The site on this phage envelope protein from Bacteroidota poses a mixed chemical problem. Aromatic and aliphatic side chains lie among charged residues and loops with exposed backbone, so a binder has to cover nonpolar surface while giving nearby polar groups partners in place of water.

Target sequence: MFTIEAIKAAHAKVKSGADFPAYIRDLKNLGVGYYETWVTDGHTDYYGAGEEKQVAVAQYGPLDIAATANVTAFAQRLREHQQGATDYLTFCGHCAEHGVEKWVVCLDKMTCTYYDTAGNELLQEKVPDVMV

Starting minibinder, 79 residues: MSEEEREELRERIYSLIDEIMDEGSFSSEQRRELKSLLIEIGFSEKEAENFVNRFALVVSSGDDMERLHLFFQLYRRLQ

Backbone model:
């Protein structure tokens, strides 16, 4: 059974990008299978085996999520963000503007999947695997 | 560039970032060095400048979510 405190402890160990493989291993060793980040306020639901769930509370004030997704505009904003043009909160604002309600990181598949308000998958990207 | 040379640059970038985070300060010399290494490993001038500016804010603010997110993006980029 994992706790929010254990997850925060894993977060605190990340001092550079080099620590990302250890961070993923820590989450997996804690029993996390996937987690969902909700764009409206940045809270994250961490899921383990069965119905095991822990919630990291909201990180910012509520954002209005556009009812109709714009995948092309979102993909452009995601590229800009990955290139370093926007910080995290700005990126979350762009997600909301273009109809992304949440993203889901699956640690077994090492994917990040973005969803609209109706639960449709809008875009999926691969999270780099460093088990070499 | 060879995979070995790329791995050496990656290690230098990560080591410099770790040093800056441990010190809690980000000098002008370190900013120049980090930007140069990022360009050498394949960032454009604009991308390197953006990263350095965002990293400076992470160092000064101590924001855990911005830090984790920024470092995840760097990891993805340097793979």
């Amino acid at each position: 059974m994992f706790t929010i405190e254990a997850i925060k402890a894993a977060h605190a160990k990340v001092k550079s990008g080099a620590d990302f493989p250890a961070y993923i291993r820590d989450l997996k060793n804690l029993g996390v299978g996937y987690y969902e980040t909700w764009v409206t306020d940045g809270h994250t639901d961490y899921y383990g085996a069965g119905e095991e769930k822990q919630v990291a509370v909201a990180q910012y004030g509520p954002l209005d999520i556009a009812a109709t997704a714009n995948v092309t505009a979102f993909a452009q904003r995601l590229r800009e963000h990955q290139q370093g043009a926007t910080d995290y909160l700005t990126f979350c604002g762009h997600c909301a503007e273009h109809g992304v309600e949440k993203w889901v990181v699956c640690l077994d598949k090492m994917t990040c999947t973005y969803y609209d308000t109706a639960g449709n998958e809008l875009l999926q990207e691969k999270v780099p695997d460093v088990m070499v | 560039m060879s995979e070995e040379e790329r791995e050496e640059l990656r290690e230098r970038i990560y080591s410099l970032i770790d040093e800056i985070m441990d010190e809690g300060s980000f000098s002008s010399e370190q900013r120049r060095e980090l930007k140069s290494l990022l360009i050498e490993i394949g960032f454009s001038e604009k991308e390197a400048e953006n990263f350095v500016n965002r990293f400076a804010l992470v160092v000064s603010s101590g924001d855990d979510m911005e830090r984790l997110h920024l470092f995840f993006q760097l990891y993805r980029r340097l793979q």

All structures and outcomes here come from computed predictions, not from measurements. In the starting model, binder helix 4 makes most of the contacts, with helices 1 and 3 alongside. Each mutant is made from, and compared with, the parent sequence, meaning the best design so far. Changed residues always belong to the binder, and the residues they touch to the target.

## Mutant 1

Glu66→Trp, Leu68→Glu, Phe72→Met and Arg76→Ala all fall in helix 4. Glu66 hydrogen-bonds to the backbone of target Tyr88, Leu68 rests against His11 and Val14, Phe72 covers Phe20 and Val127, and Arg76 forms a salt bridge with Glu125. Compared with the parent sequence, these changes produce much looser predicted binding. The mutant cannot be placed reliably on the target; losing nonpolar cover and polar bonds together is a plausible cause.

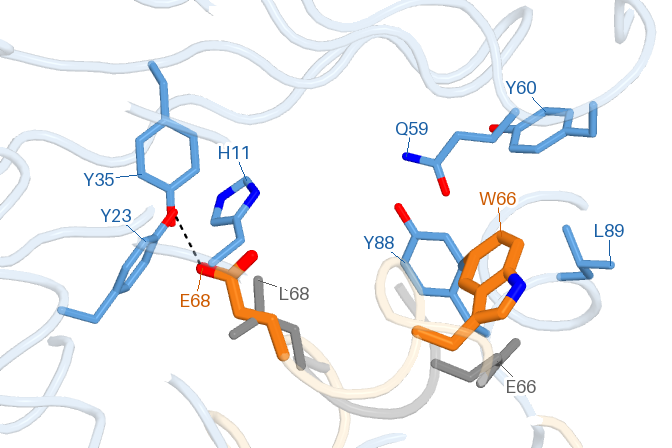
Leu68→Glu and Glu66→Trp near target His11, Tyr88 and Leu89, with old side chains gray, new ones orange and target residues blue. Only one of the repeated predictions is pictured each time, with dashes for its possible hydrogen bonds; a bond that most other predictions lack is treated as absent in the text.

## Mutant 2

Tyr14→Phe in helix 1 joins Glu66→Phe, Arg67→Met and Arg76→Tyr. Tyr14 touches target Gly17 and Ala18, while the others bond to target backbone: Glu66 at Tyr88, Arg67 at His11 and Val14, and Arg76 at Lys126. Binding after these changes is predicted to be greatly reduced. No dependable arrangement emerges, perhaps because the uncharged replacements cannot reproduce those polar links.

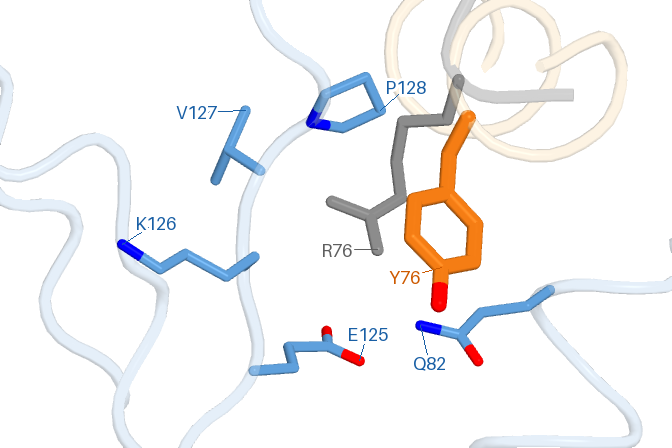
Arg76→Tyr beside target Glu125, Lys126 and Pro128.

## Mutant 3

Arg54→Gly removes a helix 3 side chain bonded to the backbone of target Thr86, and Phe71→Leu replaces a ring lying along Val14, Lys15 and Ser16. On this prediction, the pair would make binding weaker. The new contacts are uncertain, but both side chains shrink, and glycine may also loosen the helix.

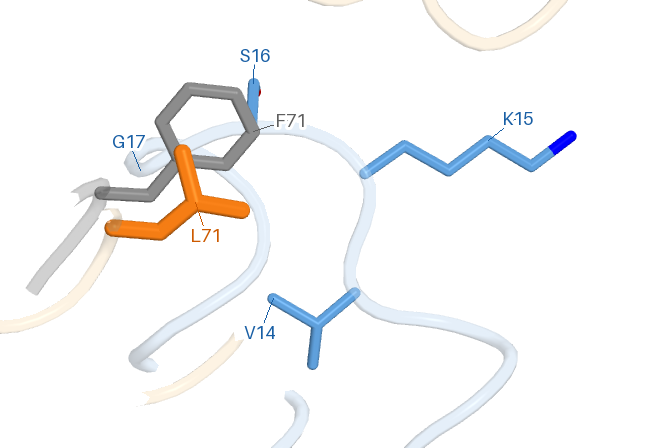
Phe71→Leu beside target Val14, Lys15 and Ser16.

## Mutant 4

Tyr14→Ser and Tyr75→Lys replace rings that both touch target Gly17. Tyr75, in helix 4, also lies against Phe20, Pro21, Pro128 and Val130. With these changes, the complex is expected to form far less readily. The model settles on no trustworthy placement. Serine and lysine presumably cover this largely nonpolar surface less well than broad rings do.

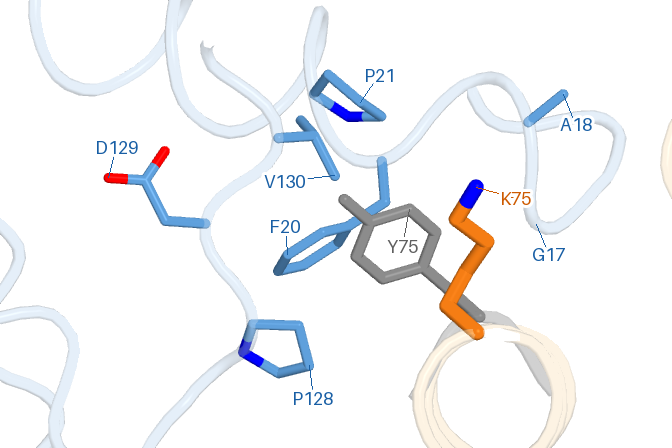
Tyr75→Lys, laid onto the parent's pose, among target Phe20, Pro21, Pro128 and Val130.

## Mutant 5

Glu66→Met and Tyr75→Val alter the residues facing target Tyr88 and the Pro21 and Pro128 patch, respectively. Relative to the parent sequence, they give looser modelled binding. The bound geometry is unresolved, though methionine cannot copy a carboxylate's hydrogen bonding and valine may be too short to span the patch.

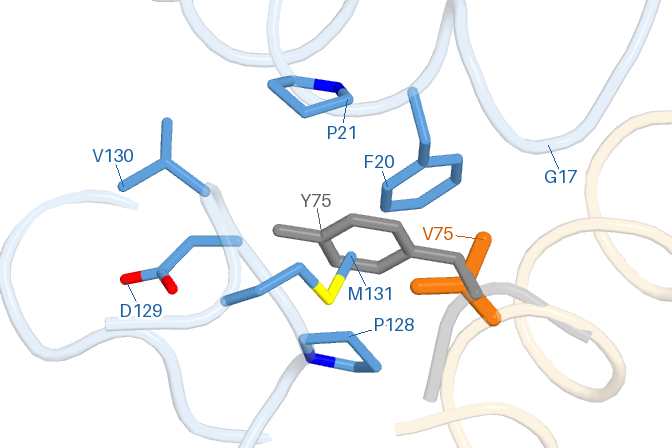
Tyr75→Val among target Phe20, Pro21, Pro128 and Val130.

## Mutant 6

This mutant combines Met21→Tyr, Arg54→Phe, Tyr75→His and Arg76→Lys. Met21, in helix 1, grazes target Lys15; Arg54 meets Thr86, Tyr75 the proline patch and Arg76 Glu125. Computed binding to the target is sharply reduced. Without a reliable complex, the loss cannot be traced to particular contacts, and the starting design remains the parent sequence.

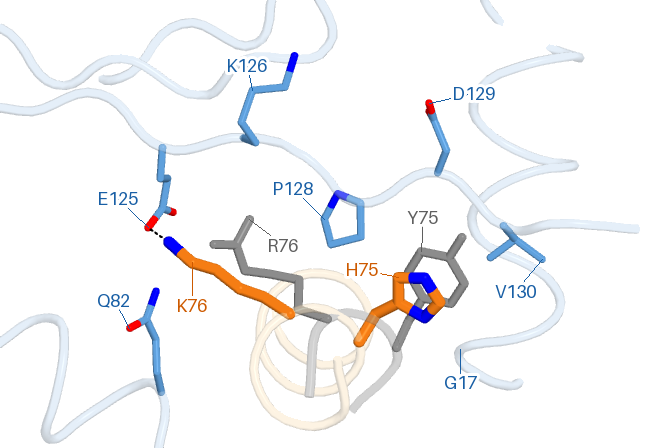
Tyr75→His and Arg76→Lys near target Glu125, Lys126, Pro128 and Val130.

## Mutant 7

Asp18→Ala alters a helix 1 residue that brushes target Lys15, and Asp64→Glu lengthens a helix 4 residue with no lasting contact. The prediction is that they would make binding stronger. Glu64 forms a salt bridge with target Lys8 and leans on His11, while Ala18 stays peripheral. The extra methylene probably brings the acid within reach, although alanine may also steady its helix. Both changes are carried forward.

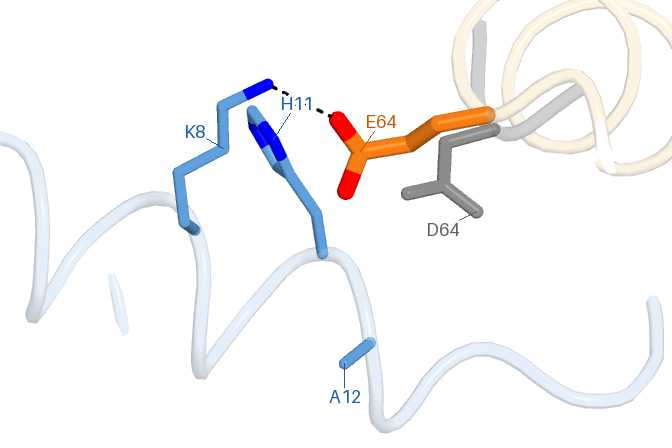
Asp64→Glu with target Lys8, His11 and Ala12.

## Mutant 8

Met21→Phe and Met65→Gln replace methionines, the first just reaching target Lys15 and the second, in helix 4, resting on Gln59 and Tyr88. The complex is predicted to form much less readily. Phe21 now lies against Lys15, and Gln65 hydrogen-bonds to Tyr88 but leaves Gln59. These contacts do not explain so large a loss.

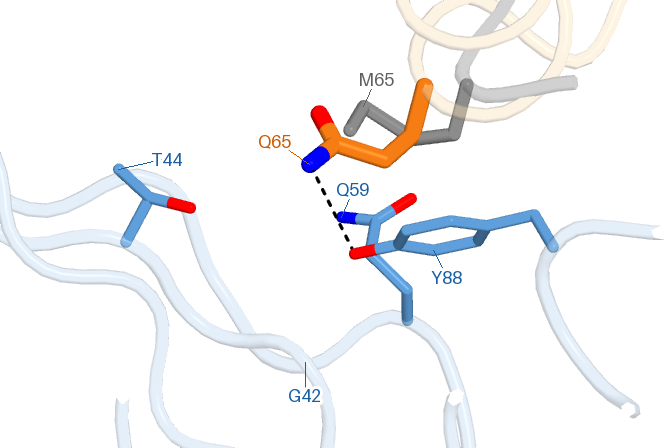
Met65→Gln with target Gln59 and Tyr88.

## Mutant 9

Tyr14→Asn removes a ring touching target Ser16, Gly17 and Ala18, while Phe51→Tyr adds a hydroxyl to a helix 3 residue with no stable contact. Against the parent sequence, they produce much tighter predicted binding.

Asn14 keeps only the Ala18 contact. Tyr51 bonds to the backbone of target Gln82 and lies over Gln83 and Gly84, and binder Tyr75 and Arg77 gain bonds to the backbone of Pro128 and Gln82, respectively. The new hydroxyl plausibly anchors helix 3, but neither change is tested alone. Both enter the parent sequence.

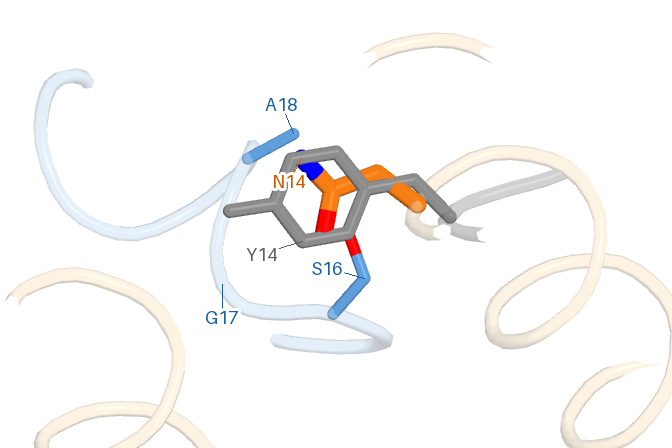
Tyr14→Asn beside target Ser16, Gly17 and Ala18.

## Mutant 10

The changes are Arg54→Gly, Glu66→Asp, Phe71→Leu and Phe72→Trp. Arg54 bonds to target backbone at Thr86, and Glu66 at Tyr88 and Leu89; Phe71 covers Val14 through Ser16, and Phe72 covers Phe20 and Val127. Binding afterwards is greatly reduced in the model.

Leu71 and Trp72 preserve the old contacts, but Gly54 loses touch and Asp66 only skims Tyr88. The backbone bonds made by binder Tyr75 and Arg77 also vanish. Lost polar anchoring is a likely cause, with aspartate apparently too short to stand in for glutamate.

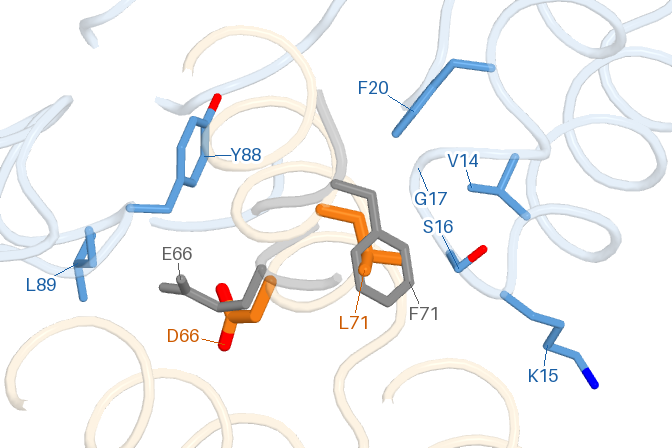
Phe71→Leu and Glu66→Asp with target Val14, Phe20, Tyr88 and Leu89.

## Mutant 11

Glu47→Lys reverses a helix 3 charge next to target Gln83. Glu64→Asp shortens a residue that, in this parent, lightly touches Lys8, His11 and Ala12. On this prediction, the changes would weaken binding. Lys47 still meets Gln83, but Asp64 disengages and binder Arg77 loses its bond to Gln82. This fits a need for reach at position 64, though the charge reversal may contribute.

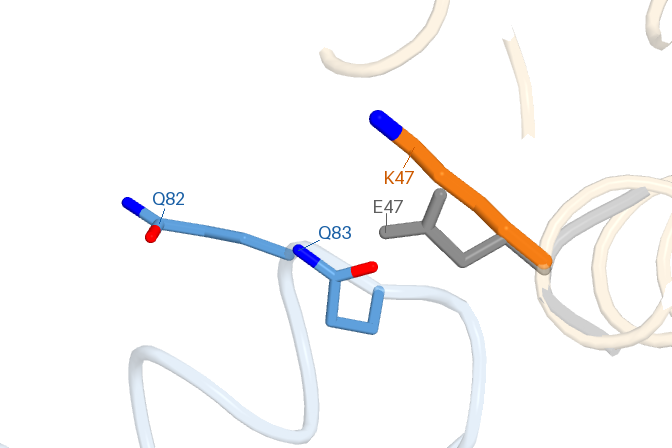
Glu47→Lys beside target Gln82 and Gln83.

## Mutant 12

Glu7→Arg, at a helix 1 position without steady contact, accompanies Met65→Gln, Phe72→Trp and Gln73→Asn. Met65 touches target Gln59, Tyr60 and Tyr88, Phe72 touches Phe20 and Val127, and Gln73 bonds to the side chain and backbone of His81. With these changes, the complex is expected to form more readily.

Trp72 extends to target Val105, Asn73 keeps the His81 side-chain bond, and Gln65 rests on Gln59 and Tyr88. Binder Glu64 regains its bridge to Lys8 and Arg76 its bond to Lys126, while Arg54 leaves Thr86. The larger indole may fill the nonpolar surface better, but Trp72 and Gln65 each also occur in a losing mutant, so context seems to matter. All four changes are kept.

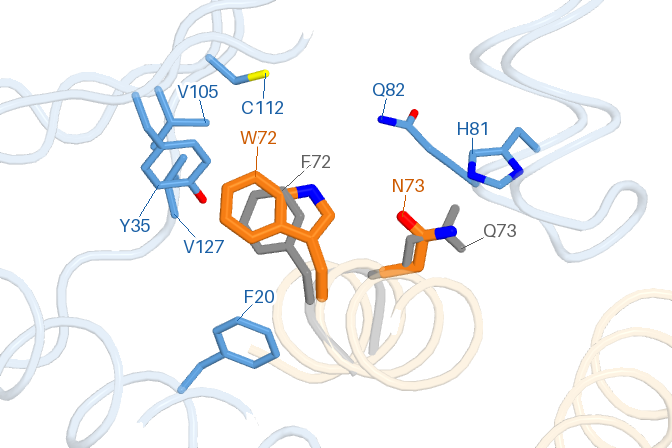
Phe72→Trp and Gln73→Asn among target Phe20, His81, Val105 and Val127.

## Mutant 13

Asn50→Arg alters a helix 3 contact with target Gly84 and Ala85, and Phe71→Leu one with Val14, Lys15, Ser16 and Phe20. Compared with the parent sequence, they produce looser computed binding. Both new residues keep the same neighbours, but the links from binder Arg54 to Gly84, Glu64 to Lys8 and Gln65 to Gln59 disappear, suggesting a shift in how the binder sits.

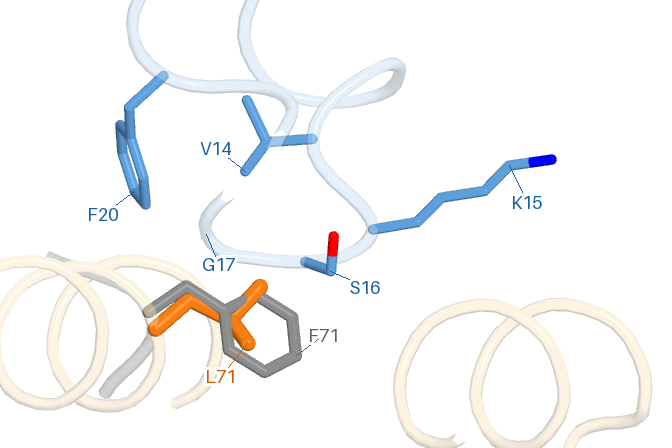
Phe71→Leu against target Val14, Lys15, Ser16 and Phe20.

## Mutant 14

Helix 4 receives Glu64→Leu, Gln65→His, Glu66→Leu and Tyr75→Arg. Glu64 pairs with target Lys8, Gln65 touches Gln59 and Tyr88, Glu66 bonds to the Tyr88 and Leu89 backbone, and Tyr75 covers the proline patch. Predicted binding after these changes is much reduced.

Leu64 meets His11 and Ala12, Leu66 meets Tyr88, His65 bonds to Tyr88, and Arg75 bonds to the Gly17 and Asp129 backbone but leaves Val130. The new contacts apparently fail to make up for the glutamates' polar bonds and the tyrosine ring.

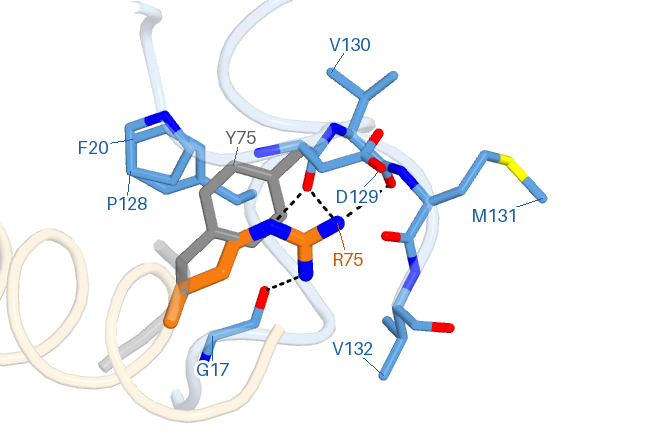
Tyr75→Arg among target Gly17, Phe20, Pro128 and Asp129.

## Mutant 15

Tyr51→Ala and Tyr75→Phe replace tyrosines bonded to target backbone at Gln82 and Pro128, respectively. According to the model, they would make binding weaker. Ala51 no longer holds the target, and binder Arg77 loses its Gln82 bond. Phe75 keeps the ring contacts without the hydrogen bond. Either the missing ring at 51 or the missing hydroxyls could account for the loss.

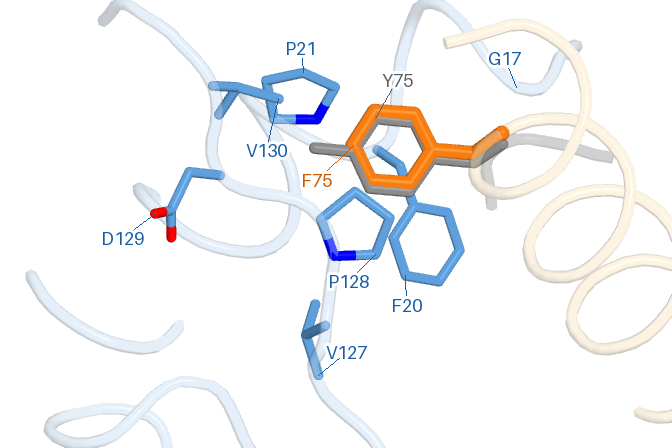
Tyr75→Phe among target Phe20, Pro21, Pro128 and Val130.

## Mutant 16

Arg54→His changes a residue now touching only target Gly84, and Gln65→Leu one resting on Gln59 and Tyr88. The complex is predicted to form less readily. His54 bonds to the Gly84 backbone and reaches Thr86 and Asp87, while Leu65 keeps the same partners. The local contacts do not explain the decline, although binder Glu64 loses its salt bridge to Lys8, which may matter.

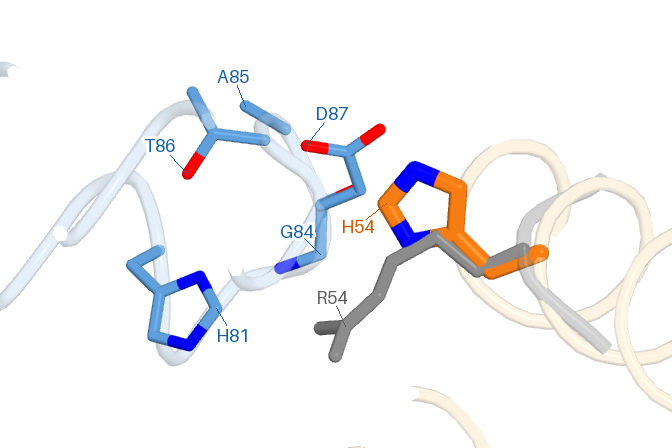
Arg54→His beside target Gly84, Thr86 and Asp87.

## What the predictions favor

The best design overall is mutant 12, which has a confidently modelled interface and is predicted to bind far better than the start. It carries Glu7→Arg, Tyr14→Asn, Asp18→Ala, Phe51→Tyr, Asp64→Glu, Met65→Gln, Phe72→Trp and Gln73→Asn.

Final sequence: MSEEERRELRERINSLIAEIMDEGSFSSEQRRELKSLLIEIGFSEKEAENYVNRFALVVSSGDEQERLHLFWNLYRRLQ

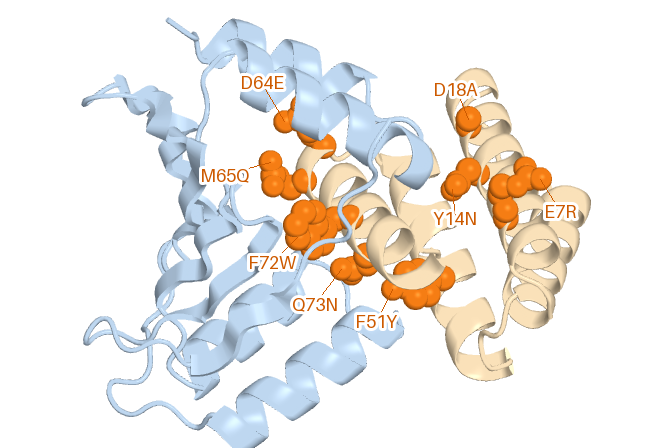
The final complex, with the target pale blue, the binder pale orange and side chains that differ from the start as orange spheres.

Because every mutant combines changes, preferences at single positions are inferences. The predictions favor an aromatic core on binder helix 4: Phe71 along target Val14 through Ser16, a large ring at 72 over Phe20 and Val127, and Tyr75 on the proline patch, bonded to the Pro128 backbone.

Around that core, they favor polar side chains long enough to reach their target partners: Glu64 for Lys8, Glu66 for the Tyr88 and Leu89 backbone, Arg76 for Glu125 and, on helix 3, Tyr51 for the Gln82 backbone. They disfavor combinations that shorten or neutralize those glutamates, replace Arg54, Tyr75 or Arg76, or put leucine at 71, even where new contacts appear in exchange.